Minibinder variants against a phage head-to-tail stopper

The binder covers a mixed surface on the head-to-tail stopper of an unclassified Caudoviricetes phage: a helix rich in aromatic side chains, strands bearing charged and nonpolar groups, and an adjoining loop. All structures and binding outcomes here are computed, with nothing measured at the bench.

Target sequence: MADDFTEAFEEWLTATVTVRTFLGPGPKGPRFTDPVSVGPTEDHPGVMVKDGNRLVRGSDTEERMSDASLVMPLVHAAHFEPESEVTLPDGRVRVVVSRSSDRVGLPLAHCRVVLS

Starting binder, 81 residues: QKLNFENFSPDKREALREMKELVKENGGDEELFDFVDAALKQLDPKEIMKAAKDLYESGDDDFDEDLLFALLDKVYYIFKN

Structure prediction before any mutation:
């Protein structure tokens, strides 16, 4: 019964993203890792992408940049330092604004990453 | 199958009542009330998590994601014990 919940949660986490992890400032500007794919493997599920599309009221001719967020197992969190560059499955490139862990020590422990 | 609170242990009935109260006190919307009602009737972890996924994915900027995960913790407790 309890394991069924964690297995079902892992079924949310089917996407793959590419991350260039921020390593800090450097003489030639910000430094990053080489791109790394973060997605489902034999050992861990991948990530979930949630788009934060806003409802446009009274202005149908202007597209707004959508905010997005990621949910993932804690094991992937180290890739997503603030200021890291993330390429979403659809090719959009976003920057990590914040990273937080939630429910640590509980069955649905996860990392949430806010992108901009 | 009709859900009957008297068929649950006292701890499980209390947890389900706390879920409804949590939604009400935190200004949860009709979708979260519907989720709690479905969890009370379904009692199937796979179906509950599927409904939670749909709710999470359909939520707009106003959707209280933290409340949803708090409710899922309580559902997990109900099924663990």
């Amino acid at each position: 019964m309890a394991d069924d919940f964690t297995e079902a949660f892992e079924e949310w986490l089917t996407a793959t993203v590419t991350v260039r992890t921020f390593l800090g400032p450097g003489p030639k500007g910000p430094r990053f890792t080489d791109p790394v794919s973060v997605g489902p493997t034999e050992d861990h599920p991948g990530v979930m992408v949630k788009d934060g599309n806003r409802l446009v009221r009274g202005s149908d001719t202007e597209e707004r940049m959508s905010d997005a967020s990621l949910v993932m197992p804690l094991v992937h969190a180290a890739h997503f330092e603030p200021e890291s560059e993330v390429t979403l499955p659809d090719g959009r490139v976003r920057v990590v604004v914040s990273r937080s862990s939630d429910r640590v020590g509980l069955p649905l422990a996860h990392c949430r990453v806010v992108l901009s | 199958q009709k859900l009957n609170f008297e068929n649950f242990s006292p701890d499980k009935r209390e947890a389900l009542r706390e879920m409804k109260e949590l939604v009400k006190e935190n200004g949860g919307d009709e979708e979260l009330f519907d989720f709690v009602d479905a969890a009370l009737k379904q009692l199937d972890p796979k179906e509950i998590m599927k409904a939670a996924k749909d709710l999470y994915e359909s939520g707009d900027d106003d959707f209280d994601e933290d409340l949803l995960f708090a409710l899922l913790d309580k559902v997990y407790y109900i099924f663990k014990n």

Binder helix 3 lies along target Phe5, Ala8, Phe9 and Trp12 and reaches target Met48 and Lys50. Helix 4 shares target Phe5 and Phe9, meets the target loop at Pro107 and Leu108, and forms salt bridges with target Lys50, Arg103 and Arg112. Each variant is built on the best design so far, called the current lead, and substitutions always refer to the binder.

1. Carrying Leu43→Ile + Phe69→His + Asp73→Tyr, the binder is predicted to bind far worse than the starting design. Originally, Phe69 rests against target Phe9, Arg103 and His110, Asp73 pairs with target Arg103, and Leu43 makes no lasting contact. The variant cannot be placed reliably, so harm from a more polar ring or a lost salt bridge is only an inference.

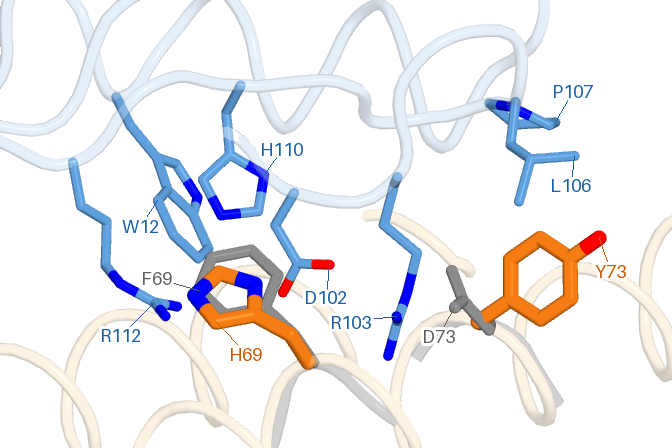
Phe69→His and Asp73→Tyr near target Trp12, Arg103 and His110, with old side chains gray, new ones orange and target residues blue. Dashes in these pictures mark polar contacts in a single prediction; the description keeps to bonds found in a majority of the models.

2. If Phe63→Leu + Ala70→Tyr + Tyr76→Trp is introduced, predicted binding is essentially unchanged. Trp76 keeps the contacts with target Phe5 and Pro107, adds Leu106 and hydrogen-bonds to target Asp3. Tyr70 leans on target Arg103, while Leu63 loses a faint touch on target Lys50. The extra contacts bring no evident gain, and the starting design remains the current lead.

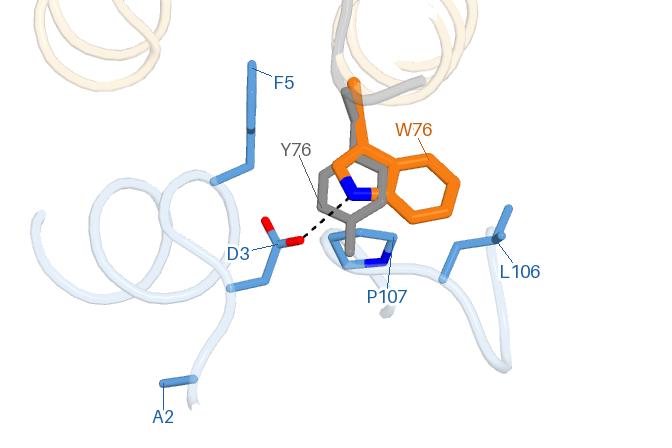
Tyr76→Trp beside target Asp3, Phe5, Leu106 and Pro107.

3. Under Lys53→Arg + Glu57→Met + Tyr77→Phe, the predicted affinity moves upward. Arg53 stays on target Trp12, and Phe77 has no steady partner. Met57 lies against both Met48 and Lys50 of the target, where glutamate reached only Met48. A flexible nonpolar chain plausibly suits that methionine and the lysine's hydrocarbon stem, though its share is not isolated. This variant becomes the current lead.

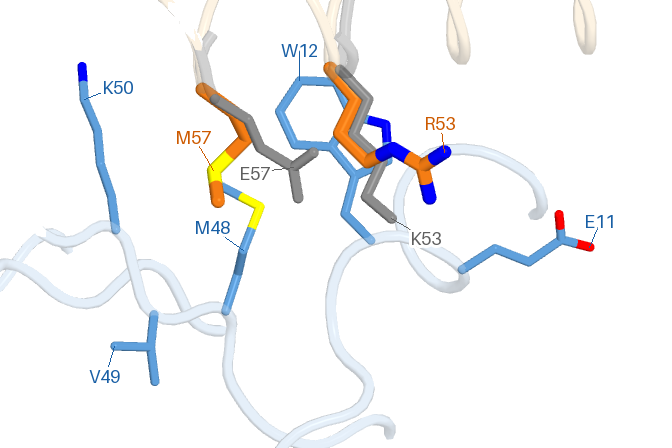
Glu57→Met and Lys53→Arg with target Trp12, Met48 and Lys50.

4. The binder bearing Met49→Leu + Asp66→Lys + Tyr76→Met is expected to engage the target about as tightly as the current lead does. Leu49 preserves methionine's contacts along the target helix but loses target Leu108, which Met76 picks up. Lys66 removes a like-charge approach to target Asp102, along with a salt bridge to target Arg112. These trades may cancel, and none is kept.

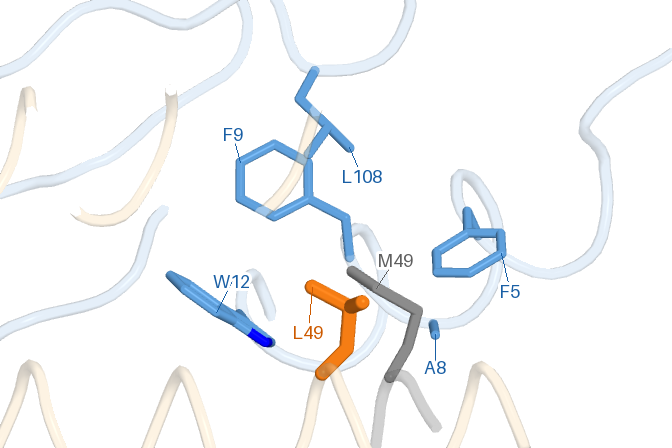
Met49→Leu among target Phe5, Ala8, Phe9 and Trp12.

5. Carrying Met57→Tyr + Asp61→Asn + Phe69→Leu, the binder is modelled to bind worse than the current lead. Phe69 spans target Phe9, Trp12, Arg103, Leu108 and His110, whereas leucine holds only Arg103 and probably underfills the site. Tyr57 loses target Lys50, and Asn61 gives up a marginal contact. The salt bridge from binder Glu65 to target Arg112 also disappears.

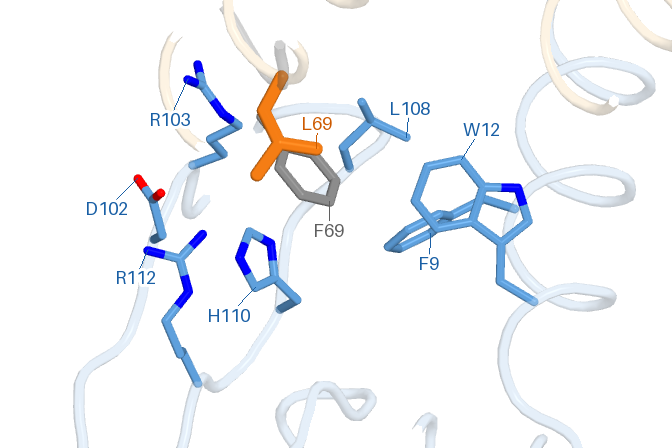
Phe69→Leu amid target Phe9, Trp12, Arg103 and His110.

6. If Ala52→Pro + Arg53→Phe + Tyr56→Asp + Tyr76→Phe is introduced, the prediction is severely impaired binding. No dependable complex emerges. In the current lead, Ala52 and Arg53 meet target Trp12, Tyr56 covers target Met48, Lys50 and Val71, and Tyr76 touches target Phe5 and Pro107. Proline may disrupt helix 3, and aspartate would bring charge to a largely nonpolar patch.

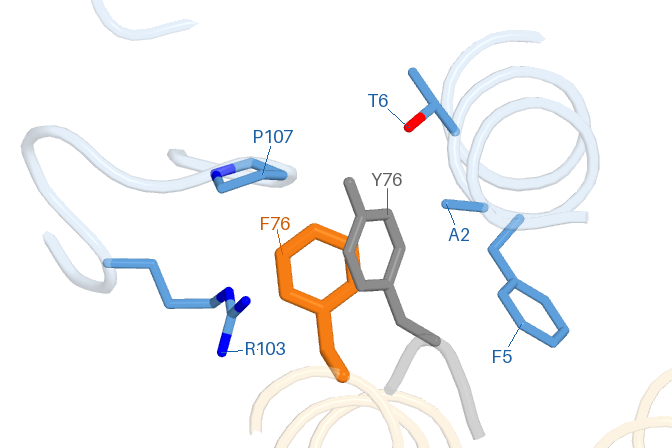
Tyr76→Phe near target Ala2, Phe5 and Pro107.

7. Under Tyr56→Leu + Asp73→Thr + Val75→Met, the computed affinity rises. Leu56 gives up target Val71 and gains Trp12, retaining target Met48 and the backbone hydrogen bond with Lys50. Thr73 replaces the salt bridge to target Arg103 with a hydrogen bond, nestles against target Leu106 and Pro107, and hydrogen-bonds to the latter's backbone. Its short hydroxyl-bearing side chain seems suited to this loop. Met75 stays on target Phe5. All three pass together into the current lead.

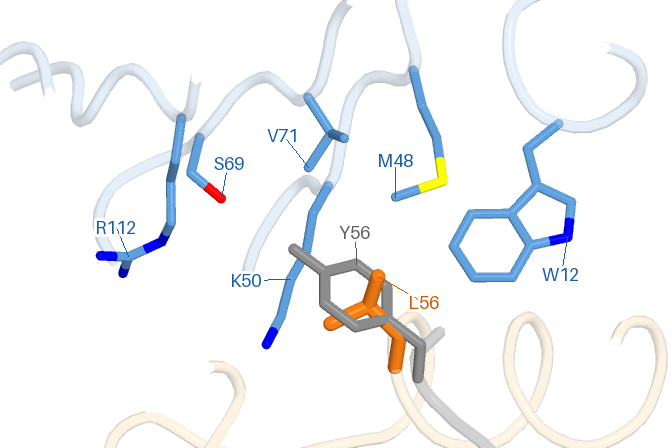
Tyr56→Leu with target Trp12, Met48, Lys50 and Val71.

8. The binder bearing Glu65→Gln + Leu72→Ala + Phe79→Arg is predicted to engage the target far less tightly than the current lead does. Neutral Gln65 still touches target Arg112 but forfeits the salt bridges to it and to target Lys50. Ala72 scarcely reaches target Leu108, and Arg79 leaves target Phe5 to pair with Asp4. That new ion pair apparently cannot repay the losses.

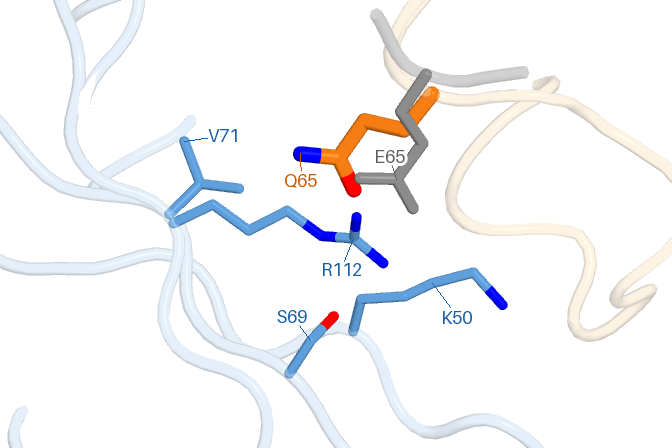
Glu65→Gln facing target Lys50 and Arg112.

9. Carrying Phe69→Leu + Leu72→Ile + Phe79→Tyr, the binder is expected to bind much worse than the current lead. Leu69 loses target Phe9 and Trp12 and only grazes Arg103 and His110. Ile72 and Tyr79 keep their predecessors' partners, but binder Thr73 loses its bond to the target backbone. The contacts point toward the missing ring at 69, without isolating it.

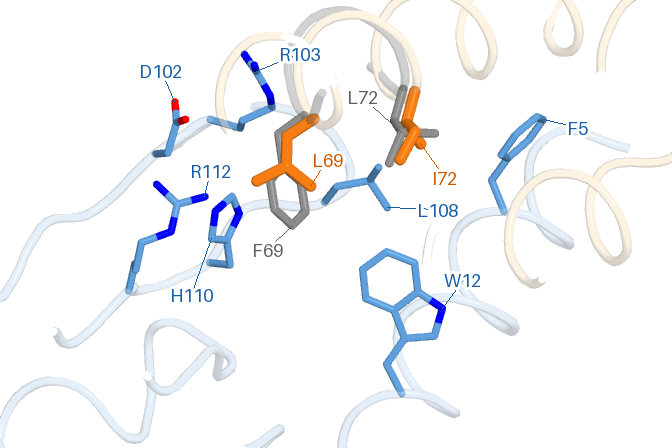
Phe69→Leu and Leu72→Ile near target Phe5, Trp12, Leu108 and His110.

10. If Lys46→Glu + Met49→Ala + Leu56→Ile is introduced, modelled binding suffers greatly. Met49 stretches across target Phe5, Ala8, Phe9 and Trp12, a surface alanine is too short to cover. Glu46 loses lysine's salt bridges to target Glu7 and Glu11 and puts negative charge near an acidic patch. Ile56 drops target Met48. Each loss could contribute.

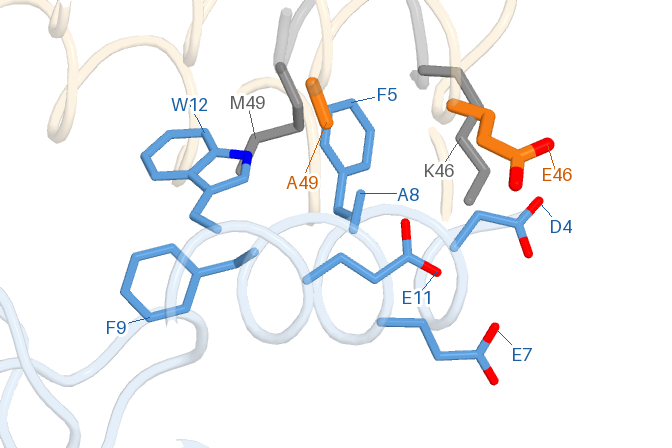
Met49→Ala and Lys46→Glu along target Phe5, Glu7, Glu11 and Trp12.

11. Under Arg53→Phe + Tyr76→Ile + Phe79→Tyr, the expected affinity moves downward. Ile76 gains target Leu108 but loses tyrosine's packing and hydrogen bond with target Asp3. Phe53 adds target Met48 to its Trp12 contact, and Tyr79 remains on target Phe5. With gains alongside losses, the contacts do not clearly explain the decline.

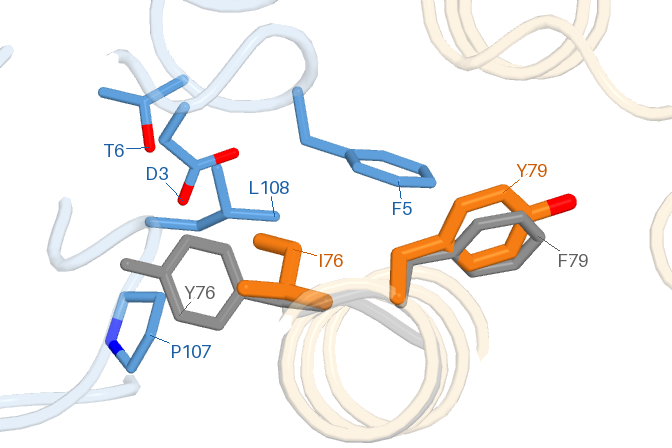
Tyr76→Ile and Phe79→Tyr beside target Asp3, Phe5, Pro107 and Leu108.

12. The binder bearing Phe5→Val + Glu6→Arg + Leu40→Glu + Gln42→Met is computed to engage the target more tightly than the current lead does. These positions lie in an early binder loop and in helix 2, and none touches the target steadily before or after. Contacts therefore offer no explanation, although an effect on the binder's own fold is possible. This variant becomes the current lead.

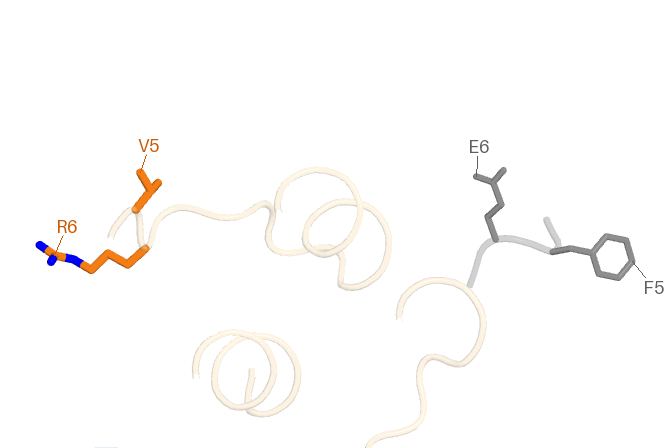
Binder Phe5→Val and Glu6→Arg, with the old binder overlaid on the new pose and no target residue near enough to draw.

13. Carrying Glu21→Asp + Lys46→Arg + Phe77→Tyr, the binder is predicted to bind much like the current lead. Arg46 keeps target Asp4 and forms salt bridges with target Glu7 and Glu11, as lysine does in the preceding lead. Tyr77 stays on target Pro107, and Asp21, in helix 1, is off the interface. These conservative substitutions appear tolerated but are not retained.

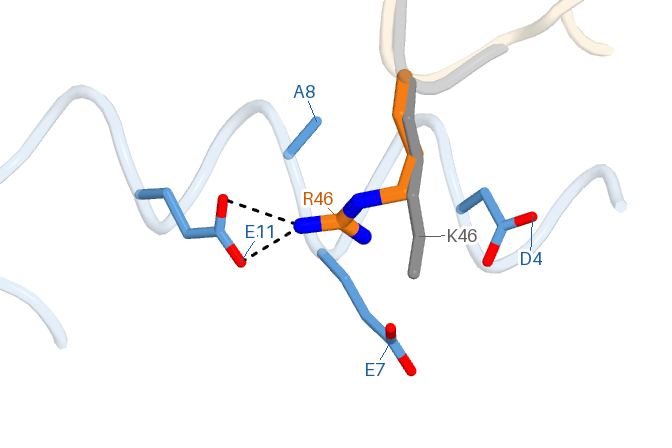
Lys46→Arg near target Asp4, Glu7 and Glu11.

14. If Pro45→Leu + Met57→Val + Gly59→Glu is introduced, the computed verdict is a large loss of binding. Leu45 loses target Asp4, and the shorter Val57 no longer reaches target Lys50, which Glu59 merely brushes from its loop. Binder Ile48 also leaves target Phe5, Phe69 leaves target Phe9, and Thr73 loses its bond to the target backbone, suggesting a shift across the interface.

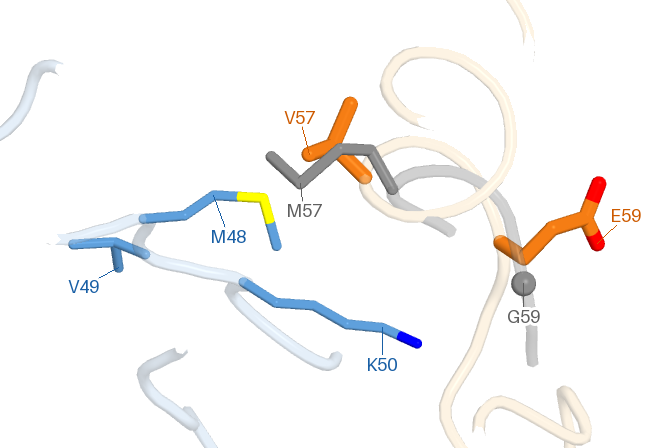
Met57→Val and Gly59→Glu by target Met48, Val49 and Lys50.

15. Under Leu56→Arg + Glu65→Gln + Phe69→Leu, the predicted affinity falls steeply. Arg56 leaves target Trp12 and sets a positive charge beside target Lys50, just as Gln65 gives up the salt bridges to that lysine and target Arg112. Leu69 retains only target His110. Repulsion and poorer packing probably compound each other.

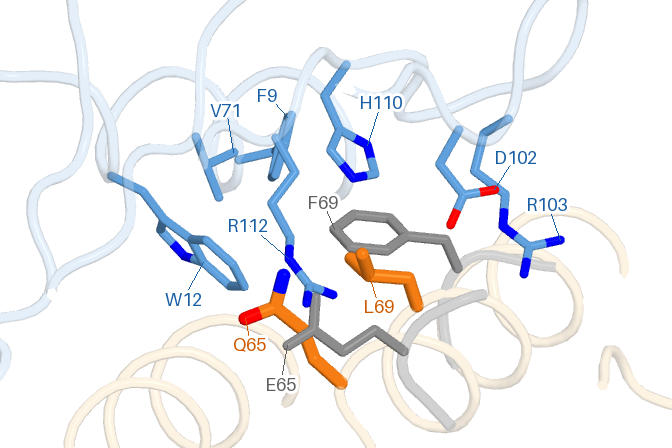
Phe69→Leu and Glu65→Gln with target Phe9, Trp12, His110 and Arg112.

16. The binder bearing Ala52→Ser + Phe69→Glu + Tyr76→Phe is modelled to hold the target far less tightly than the current lead does. Glu69 hydrogen-bonds to target His110 but abandons Phe9 and Trp12 and approaches target Asp102, which likely repels it. Ser52 hardly meets target Trp12, while Phe76 keeps target Pro107. Binder Met49 and Leu56 also lose their backbone hydrogen bonds with the target.

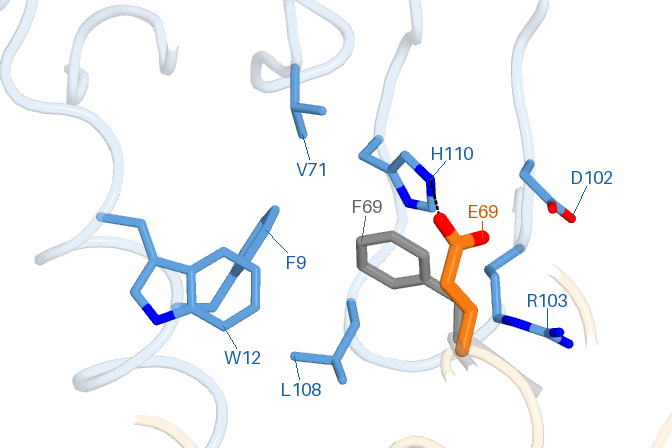
Phe69→Glu among target Phe9, Trp12, Asp102 and His110.

17. Carrying Glu65→Leu + Leu72→Phe + Phe79→Tyr, the binder is expected to bind far worse than the current lead. Its placement is too uncertain to assign contacts. Leucine cannot reproduce glutamate's salt bridges to target Lys50 and Arg112, Phe72 may crowd target Leu108, and Tyr79 adds a hydroxyl to a ring that otherwise rests on target Phe5.

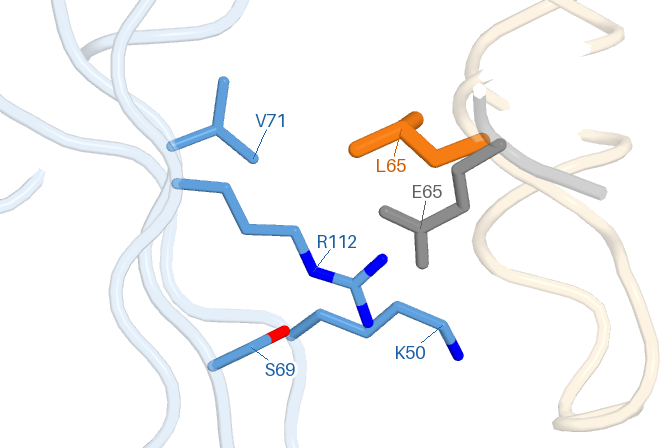
Glu65→Leu near target Lys50, Val71 and Arg112.

18. If Leu56→Phe + Met75→Lys + Phe79→Val is introduced, predicted binding is strongly impaired. Phe56 keeps leucine's partners and adds packing against target Lys50 and Val71. However, Lys75 nearly loses target Phe5, Val79 offers that ring a smaller surface, and binder Thr73 loses its bond to the target backbone. Thinner nonpolar cover on target Phe5 may outweigh any gain.

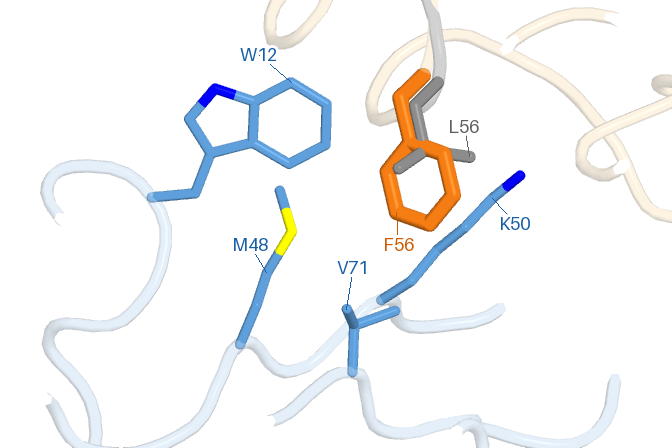
Leu56→Phe against target Trp12, Met48, Lys50 and Val71.

19. Under Pro45→Ile + Thr73→Met + Phe77→Val, the modelled affinity declines. Met73 touches target Pro107 and Leu108 but lacks the hydroxyl for threonine's hydrogen bond, and Val77 falls short of target Pro107. Ile45 keeps proline's partners, yet binder Ile48 and Met75 come away from target Phe5. A looser fit on both loop and helix is a plausible cause.

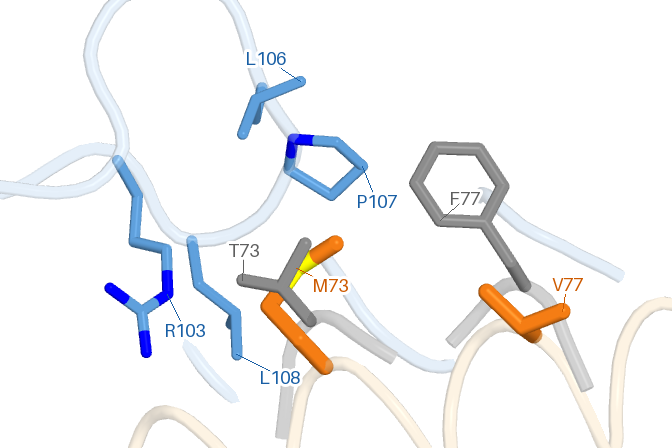
Thr73→Met and Phe77→Val along target Leu106, Pro107 and Leu108.

The best design overall is variant 12, which also carries the substitutions of variants 3 and 7. It is predicted to bind far better than the starting design, with a confidently modelled interface.

Final sequence: QKLNVRNFSPDKREALREMKELVKENGGDEELFDFVDAAEKMLDPKEIMKAARDLLMSGDDDFDEDLLFALLTKMYFIFKN

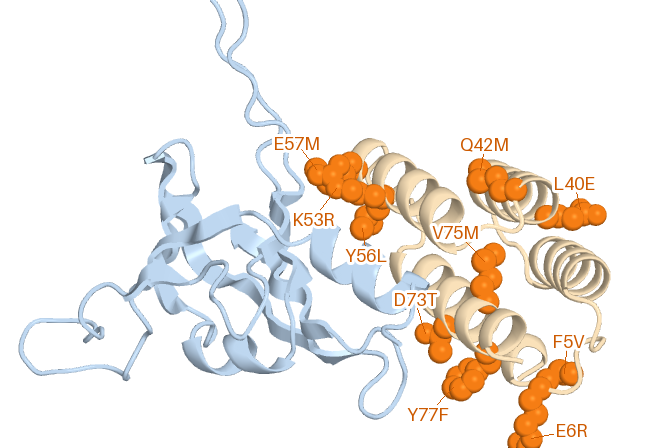
The whole final complex, with the target pale blue, the binder pale orange and side chains that differ from the start as orange spheres.

The predictions favor broad nonpolar cover of the target's aromatic helix. Binder position 49 suits methionine, with leucine apparently tolerated, while Pro45, Ile48, Met75 and Phe79 surround target Phe5. A small Ala52 and an aliphatic Leu56 meet target Trp12, and Met57 extends over target Met48 and Lys50. Position 69 favors phenylalanine, whose ring links target Phe9 and Trp12 to Arg103 and His110.

They also favor specific polar partners: Glu65 between target Lys50 and Arg112, and Thr73 at the backbone of target Pro107, with binder Leu72 and aromatic rings at 76 and 77 covering the same loop.

Since substitutions always come in groups here, single-position preferences remain inferences. Still, every variant replacing binder Pro45, Ala52, Glu65, Phe69, Leu72 or Phe79 has weaker predicted binding. The predictions also argue against charge at 56, 69 or 75, an acid at 46, proline in the middle of helix 3, and short side chains at 49, 57 or 77.